The target is an RCK N-terminal domain-containing protein from Bacillota.

Target sequence: MEKSQEFILVSAPNKAGEEFIRQLIFKRISFVAIANNRVEQERLHELGCTNMILIDTRDEQTWIIPEFPVSKVFLFESSLNLCCRYLRICRTWTTESIYVITHSSNPRLIYKGLGADVVLHTNHHQVSFLISSIVS

Starting binder: QSFYDFLENMSRDEAEEFVKKFEKGLKQIGPNSPKGLKILKKMADIVMKFASKLEKEGINSKKANWLIARMLEIVLELIEENQ

All the structures and binding effects described here are computed predictions, and none has been measured.

Introduced into the starting binder, A69I is predicted to produce a large loss in binding. Ala69 sits on the binder's fourth helix, with its methyl group against the target's Ile110, Gly113 and Leu114. With isoleucine there, no reliable bound arrangement emerges. The likely reason is space: an alanine this close to a target helix may leave no room for a branched side chain, however hydrophobic. The starting binder remains the incumbent, the best design so far.

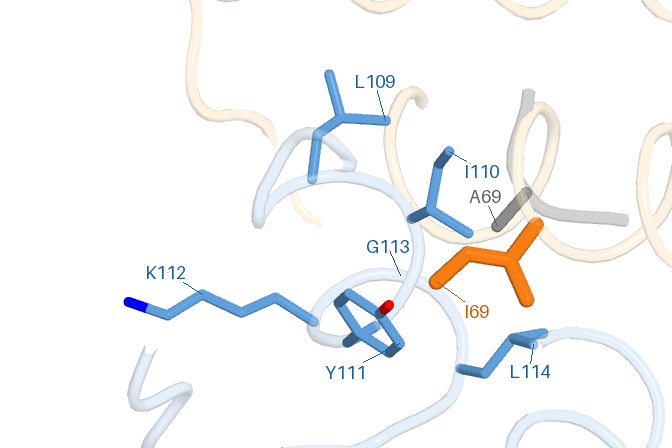
A69I laid onto the earlier design's pose beside target residues Leu109 to Leu114, with the old side chain gray, the new one orange and the target's residues blue. Throughout, dashed lines are the polar contacts of just the one model drawn; some don't hold up in repeat predictions, and the text doesn't count them.

The I68Y mutant is classed as strongly affinity-reducing in the prediction. Ile68, one step back along the same helix, rests against the target's Leu109, a simple pairing of aliphatic side chains. The tyrosine design has no dependable pose, so there are no new contacts to inspect. A long, rigid ring with a polar tip may fit poorly where the compact isoleucine sat.

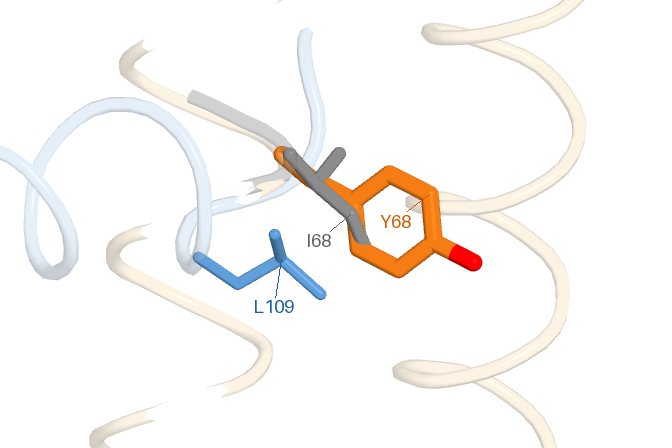
Position 68 in the I68Y design, with the target's Leu109.

R70E probably impairs binding, and the predicted loss is large. The binder's Arg70, also on helix 4, touches the target's Leu114 and lies near the target's Arg88. On paper, reversing the charge should turn repulsion into attraction, yet the glutamate design cannot be placed on the target with confidence. Arginine's long hydrocarbon stem may matter more here than its awkward charge.

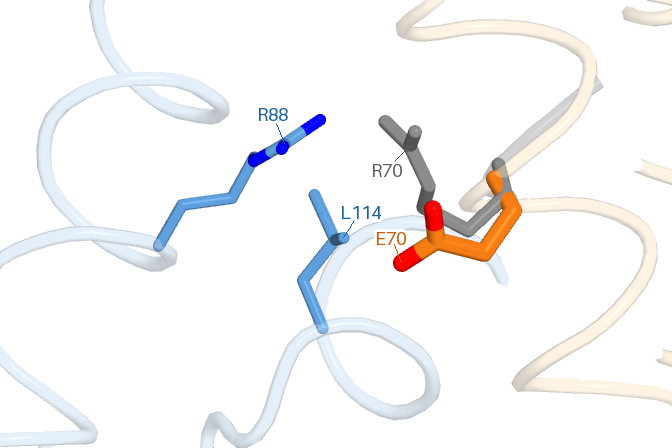
R70E shown with the target's Arg88 and Leu114.

In the incumbent, E77D produces a large computed gain in binding. Glu77, farther along helix 4, forms salt bridges with the target's Arg58 and Arg85 and leans on Arg85. Aspartate, shorter by one methylene, keeps the Arg85 bridge, gives up Arg58 and adds a hydrogen bond to the target's Asn81. The shorter reach seems to place the carboxylate well between Asn81 and Arg85.

Other contacts shift too, and may contribute. The binder's Ala51, Trp66 and Arg70 now meet the target's Leu109, Gly113 and Arg88, respectively, while its Leu54 and Ile68 leave Leu109 and its Ala69 leaves Gly113. The E77D design becomes the incumbent.

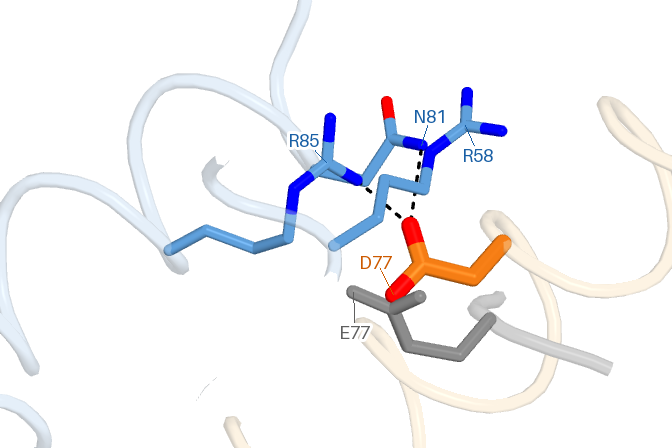
E77D among the target's Arg58, Asn81 and Arg85.

The prediction for E55D puts it in the affinity-reducing class. Glu55, on the binder's third helix, lies against the target's Pro107 and Arg108 and hydrogen-bonds to the backbone of Arg108 and Leu109. Aspartate keeps those bonds, but trades the packing against Arg108 for Leu109, and the binder's Ala51 loses its own Leu109 contact. Reaching the same backbone with a shorter side chain may pull the surrounding surfaces out of their best fit. Glu55 stays.

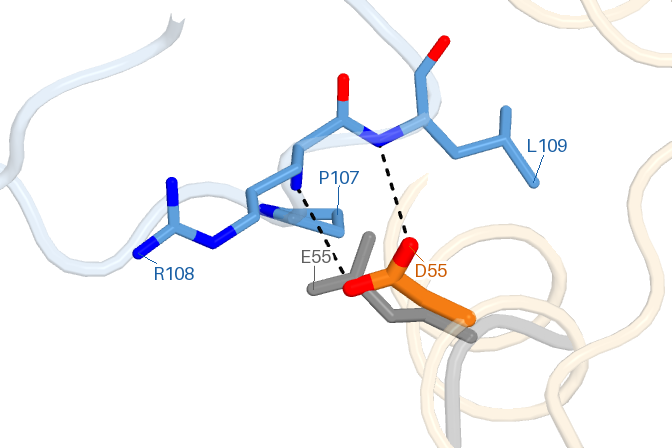
E55D beside the target's Pro107, Arg108 and Leu109.

L72E is expected to impair binding severely. In the incumbent, Leu72 extends from helix 4 to the target's Leu80 and Ile110, and the glutamate design yields no credible complex. A carboxylate between these hydrophobic side chains would have to shed water with little in return, which probably accounts for the loss.

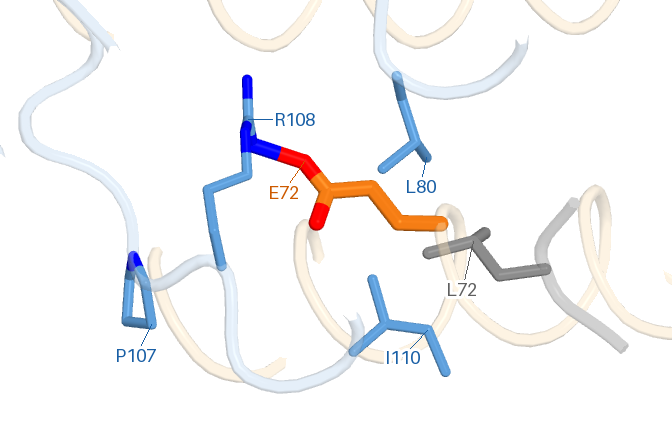
L72E with the target's Leu80, Pro107, Arg108 and Ile110.

Introduced into the incumbent, which now carries Asp77, R70E is predicted to produce a large loss in binding. This time there is a structure to read. Arg70 lies along both Arg88 and Leu114 of the target, whereas Glu70 forms a salt bridge with Arg88 and packs against neither. The binder's Trp66 also leaves Gly113, and its Leu72 leaves Leu80, though new contacts appear elsewhere. The attractive charge pair does form, but it apparently cannot pay for what arginine provided.

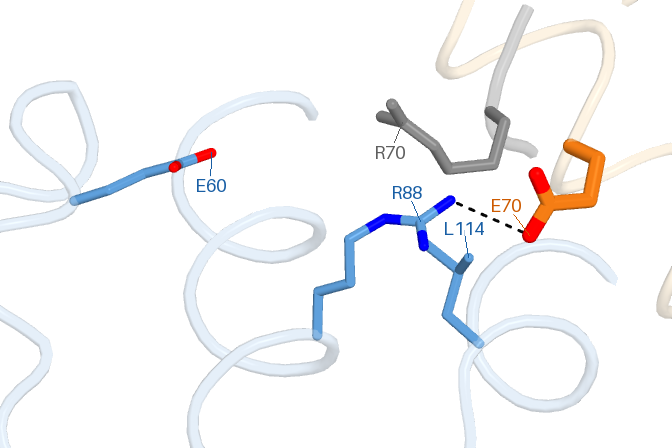
R70E with the target's Glu60, Arg88 and Leu114.

The M48K mutant comes out as affinity-neutral in the computation. Met48, on helix 3, covers the target's Asn106, Pro107 and Ile110. Lysine only grazes Leu80, Asn106 and Pro107, and no longer reaches Ile110. Meanwhile the binder's Ile68 regains Leu109 and its Glu81 meets Arg58, as its Ala51 and Trp66 lose contacts. These shifts may cancel out, or methionine may simply contribute little. The incumbent keeps Met48.

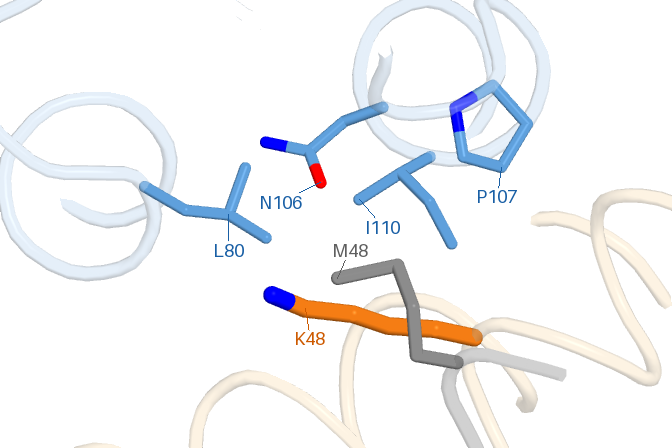
M48K near the target's Leu80, Asn106, Pro107 and Ile110.

N9A probably makes no difference to binding, according to the prediction. Position 9 is on the binder's first helix, and neither asparagine nor alanine makes lasting contact with the target. Alanine generally suits a helix well, but that brings no evident benefit here, and the mutation is not kept.

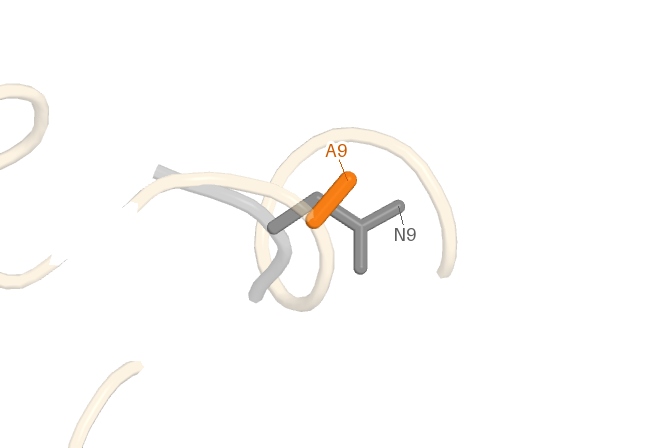
N9A, with no target residue close enough to be drawn.

Added to the incumbent, S52K produces a gain in predicted binding. Ser52, on helix 3, only brushes the target's Pro107, while lysine settles against it. No salt bridge appears, so the benefit plausibly comes from lysine's methylene chain covering the proline ring. The design improves even though the binder's Met48, Ala51 and Leu72 lose contact with Asn106, Leu109 and Leu80, respectively. The incumbent is now S52K/E77D.

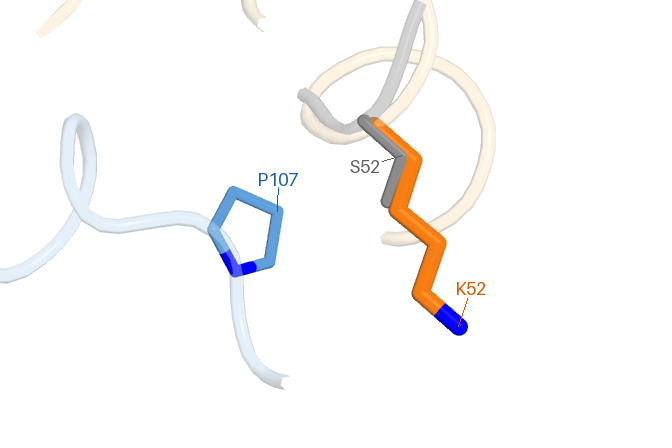
S52K next to the target's Pro107.

E73I is classed as affinity-reducing on its computed binding. The incumbent's Glu73, in the middle of helix 4, does two jobs: it lies against the target's Cys84 and Arg85, and its carboxylate pairs with the target's Arg88. Isoleucine keeps only the Cys84 contact. The binder's Glu80 picks up a salt bridge with Arg85, but that seems too little to make up for a side chain that suited both the nonpolar and the charged parts of this site.

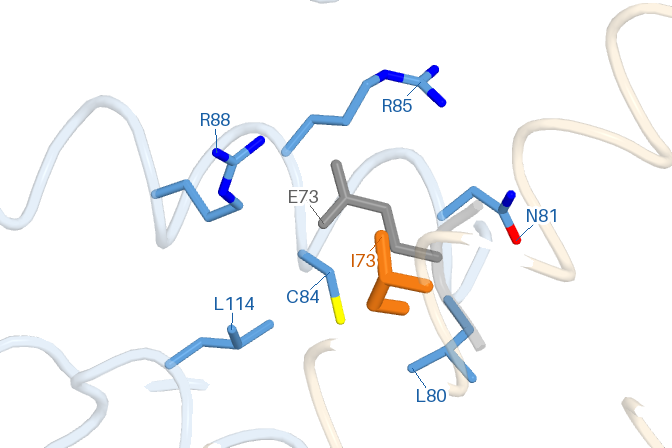
E73I facing the target's Cys84, Arg85, Arg88 and their neighbors.

R70L is likely to impair binding, as modelled. Leucine removes the positive charge near the target's Arg88 and still lies against that residue, but it loses arginine's contact with Leu114. New contacts from the binder's Leu72, Asp77 and Glu80 do not rescue it. Both leucine and the modelled glutamate miss Leu114, which suggests that arginine's reach is worth more than relief from the repulsion.

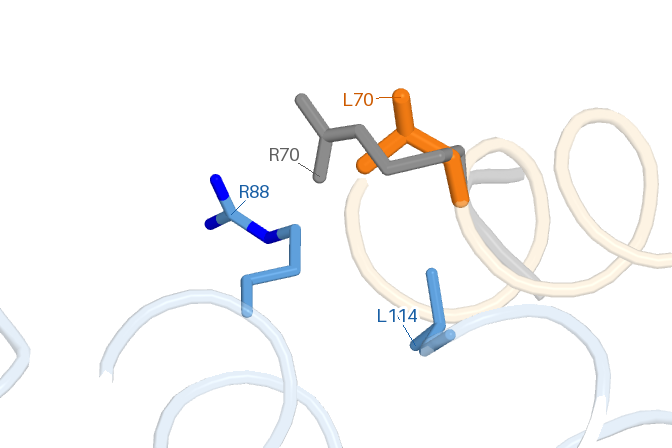
R70L alongside the target's Arg88 and Leu114.

Placed in the incumbent, A51L is predicted to produce a large loss in binding. Ala51, on helix 3, sits directly against the target's Ile110, and the leucine design finds no trustworthy pose. This echoes A69I on the neighboring helix. Both alanines touch Ile110, and their small size probably lets the two helices close around it.

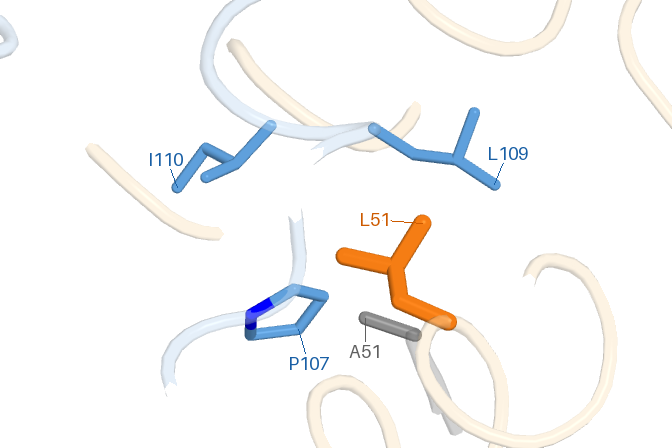
A51L with the target's Pro107, Leu109 and Ile110.

E55D, now tested alongside Lys52, is predicted to be affinity-reducing. In this background aspartate retains only the contact with the target's Pro107, losing both the packing against Arg108 and the hydrogen bonds to the backbone of Arg108 and Leu109. The details differ from the earlier E55D design, but in each the Arg108 packing disappears. Glutamate's extra methylene seems necessary to make all these interactions at once.

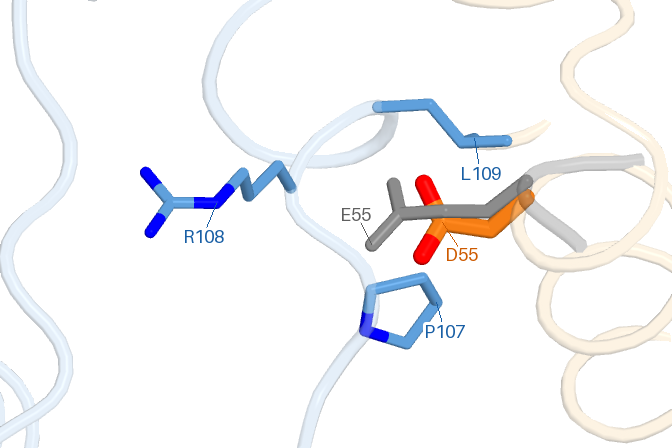
E55D in the Lys52 background, with the target's Pro107, Arg108 and Leu109.

A69D probably impairs binding, by a wide margin in the computation. The incumbent's Ala69 nestles against the target's Ile110 and Leu114, and with aspartate no convincing complex forms. Aspartate adds bulk and brings a charge to a nonpolar surface. Since hydrophobic isoleucine also fares badly here, crowding is the simplest shared explanation, with charge a possible further penalty.

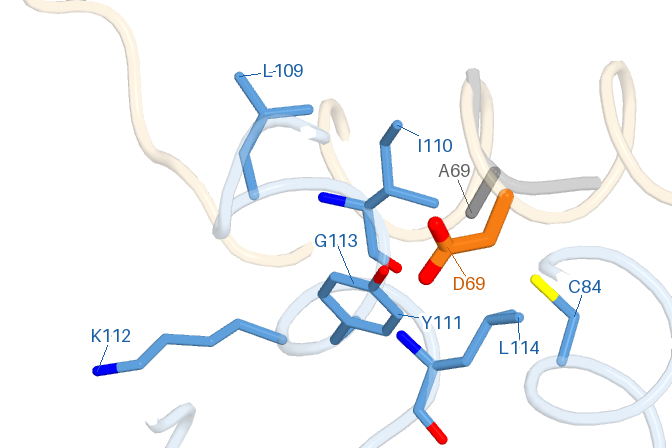
A69D laid onto the earlier design's pose, near the target's Cys84 and Leu109 to Leu114.

Introduced into the incumbent, E73S produces a computed loss in binding. Serine makes only glancing contact with the target's Asn81 and Cys84, giving up glutamate's packing and its salt bridge to Arg88. The binder's Ala51 and Ala69 gain contacts with Leu109 and Gly113, and its Glu80 again pairs with Arg85. Even so, a small polar residue appears too short to serve this site.

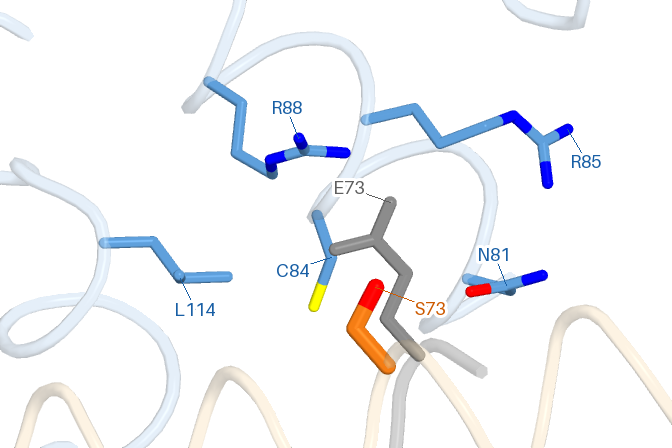
E73S with the target's Asn81, Cys84, Arg85, Arg88 and Leu114.

The E55P mutant is predicted to be strongly affinity-reducing. Proline touches the target's Leu109, but it has no carboxylate for the backbone hydrogen bonds and loses glutamate's contacts with Pro107 and Arg108. The damage spreads, as the binder's Met48, Ala51 and Leu72 all come away from Ile110. Proline cannot donate a helical hydrogen bond, so it may distort helix 3 and unsettle the hydrophobic center of the interface.

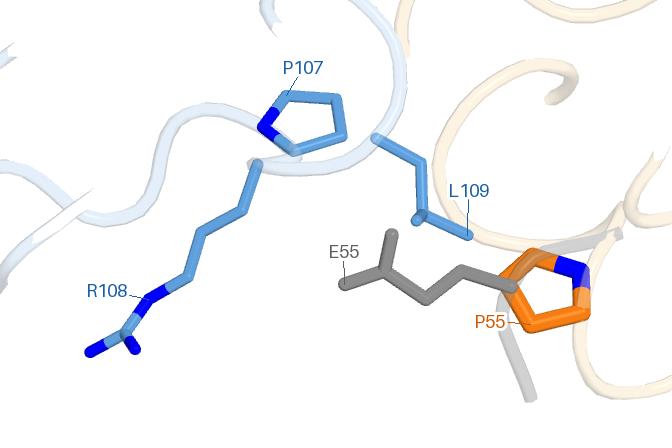
E55P beside the target's Pro107, Arg108 and Leu109.

E73D is expected to impair binding sharply. Aspartate preserves the salt bridge with the target's Arg88 but loses glutamate's packing against Cys84 and Arg85, so charge alone is evidently not enough. All the replacements at position 73 lose the Arg85 contact, which points to glutamate's length as part of its value. The contacts do not explain why aspartate fares even worse than isoleucine or serine.

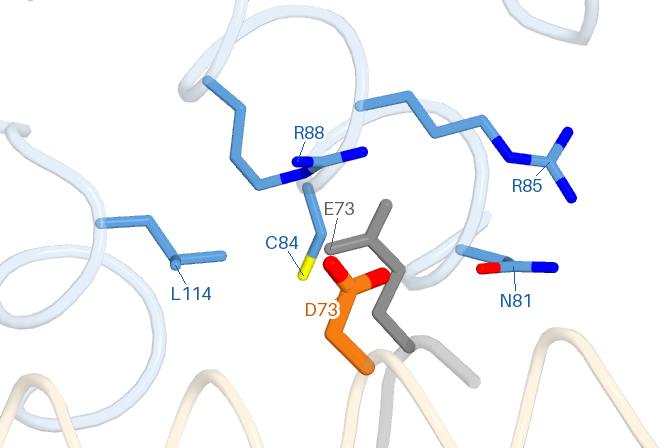
E73D among the target's Asn81, Cys84, Arg85, Arg88 and Leu114.

In the incumbent, E80L is predicted to produce a large loss in binding. The binder's Glu80, near the end of helix 4, hydrogen-bonds to the target's Asn81. Leucine touches Asn81 but cannot bond with it, and the binder's Glu73 also slips off Arg85. Covering a polar amide with a hydrocarbon, in place of its bonding partner, is a plausible cause of the drop.

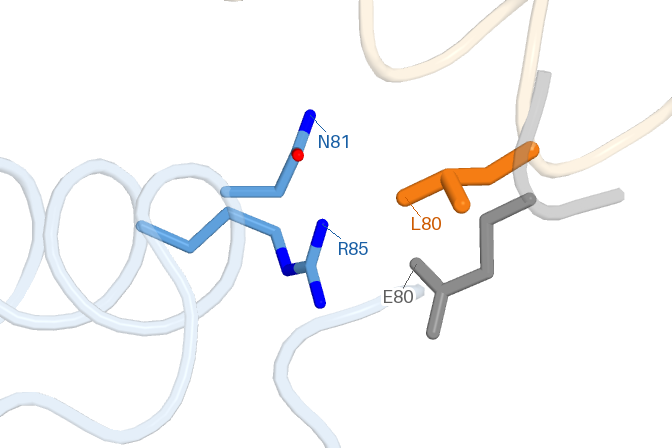
E80L with the target's Asn81 and Arg85.

The best design overall is S52K/E77D. Its predicted binding is far better than the starting binder's, and its interface is modelled with confidence.

Final binder: QSFYDFLENMSRDEAEEFVKKFEKGLKQIGPNSPKGLKILKKMADIVMKFAKKLEKEGINSKKANWLIARMLEIVLDLIEENQ

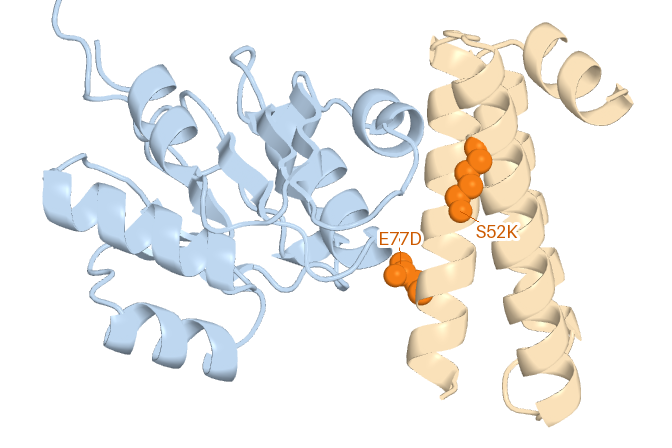
The whole final complex, with the target pale blue, the binder pale orange and the side chains changed from the start shown as orange spheres.

Against this target, the predictions favor a close nonpolar fit from binder helices 3 and 4 around the target's Leu109, Ile110 and Leu114. That means small alanines at binder positions 51 and 69, and aliphatic side chains at 68 and 72. Extra bulk at 51, 68 or 69 and negative charge at 69 or 72 are best avoided. Beside the target's Pro107, lysine is preferred to serine at 52, and glutamate at 55 has the length to lie against Arg108 while bonding to the backbone. Position 48 tolerates lysine, and position 9 appears indifferent to alanine.

Along the target's Asn81, Arg85 and Arg88, the predictions favor acidic side chains of the proper length: glutamate at binder position 73, aspartate at 77 and glutamate at 80. Hydrophobic replacements at 73 and 80 are disfavored, as is shortening 73. Position 70 does best with arginine, which reaches Leu114 despite the like charge nearby. Across this surface, a salt bridge is a poor guide to predicted binding unless the rest of the side chain also fits.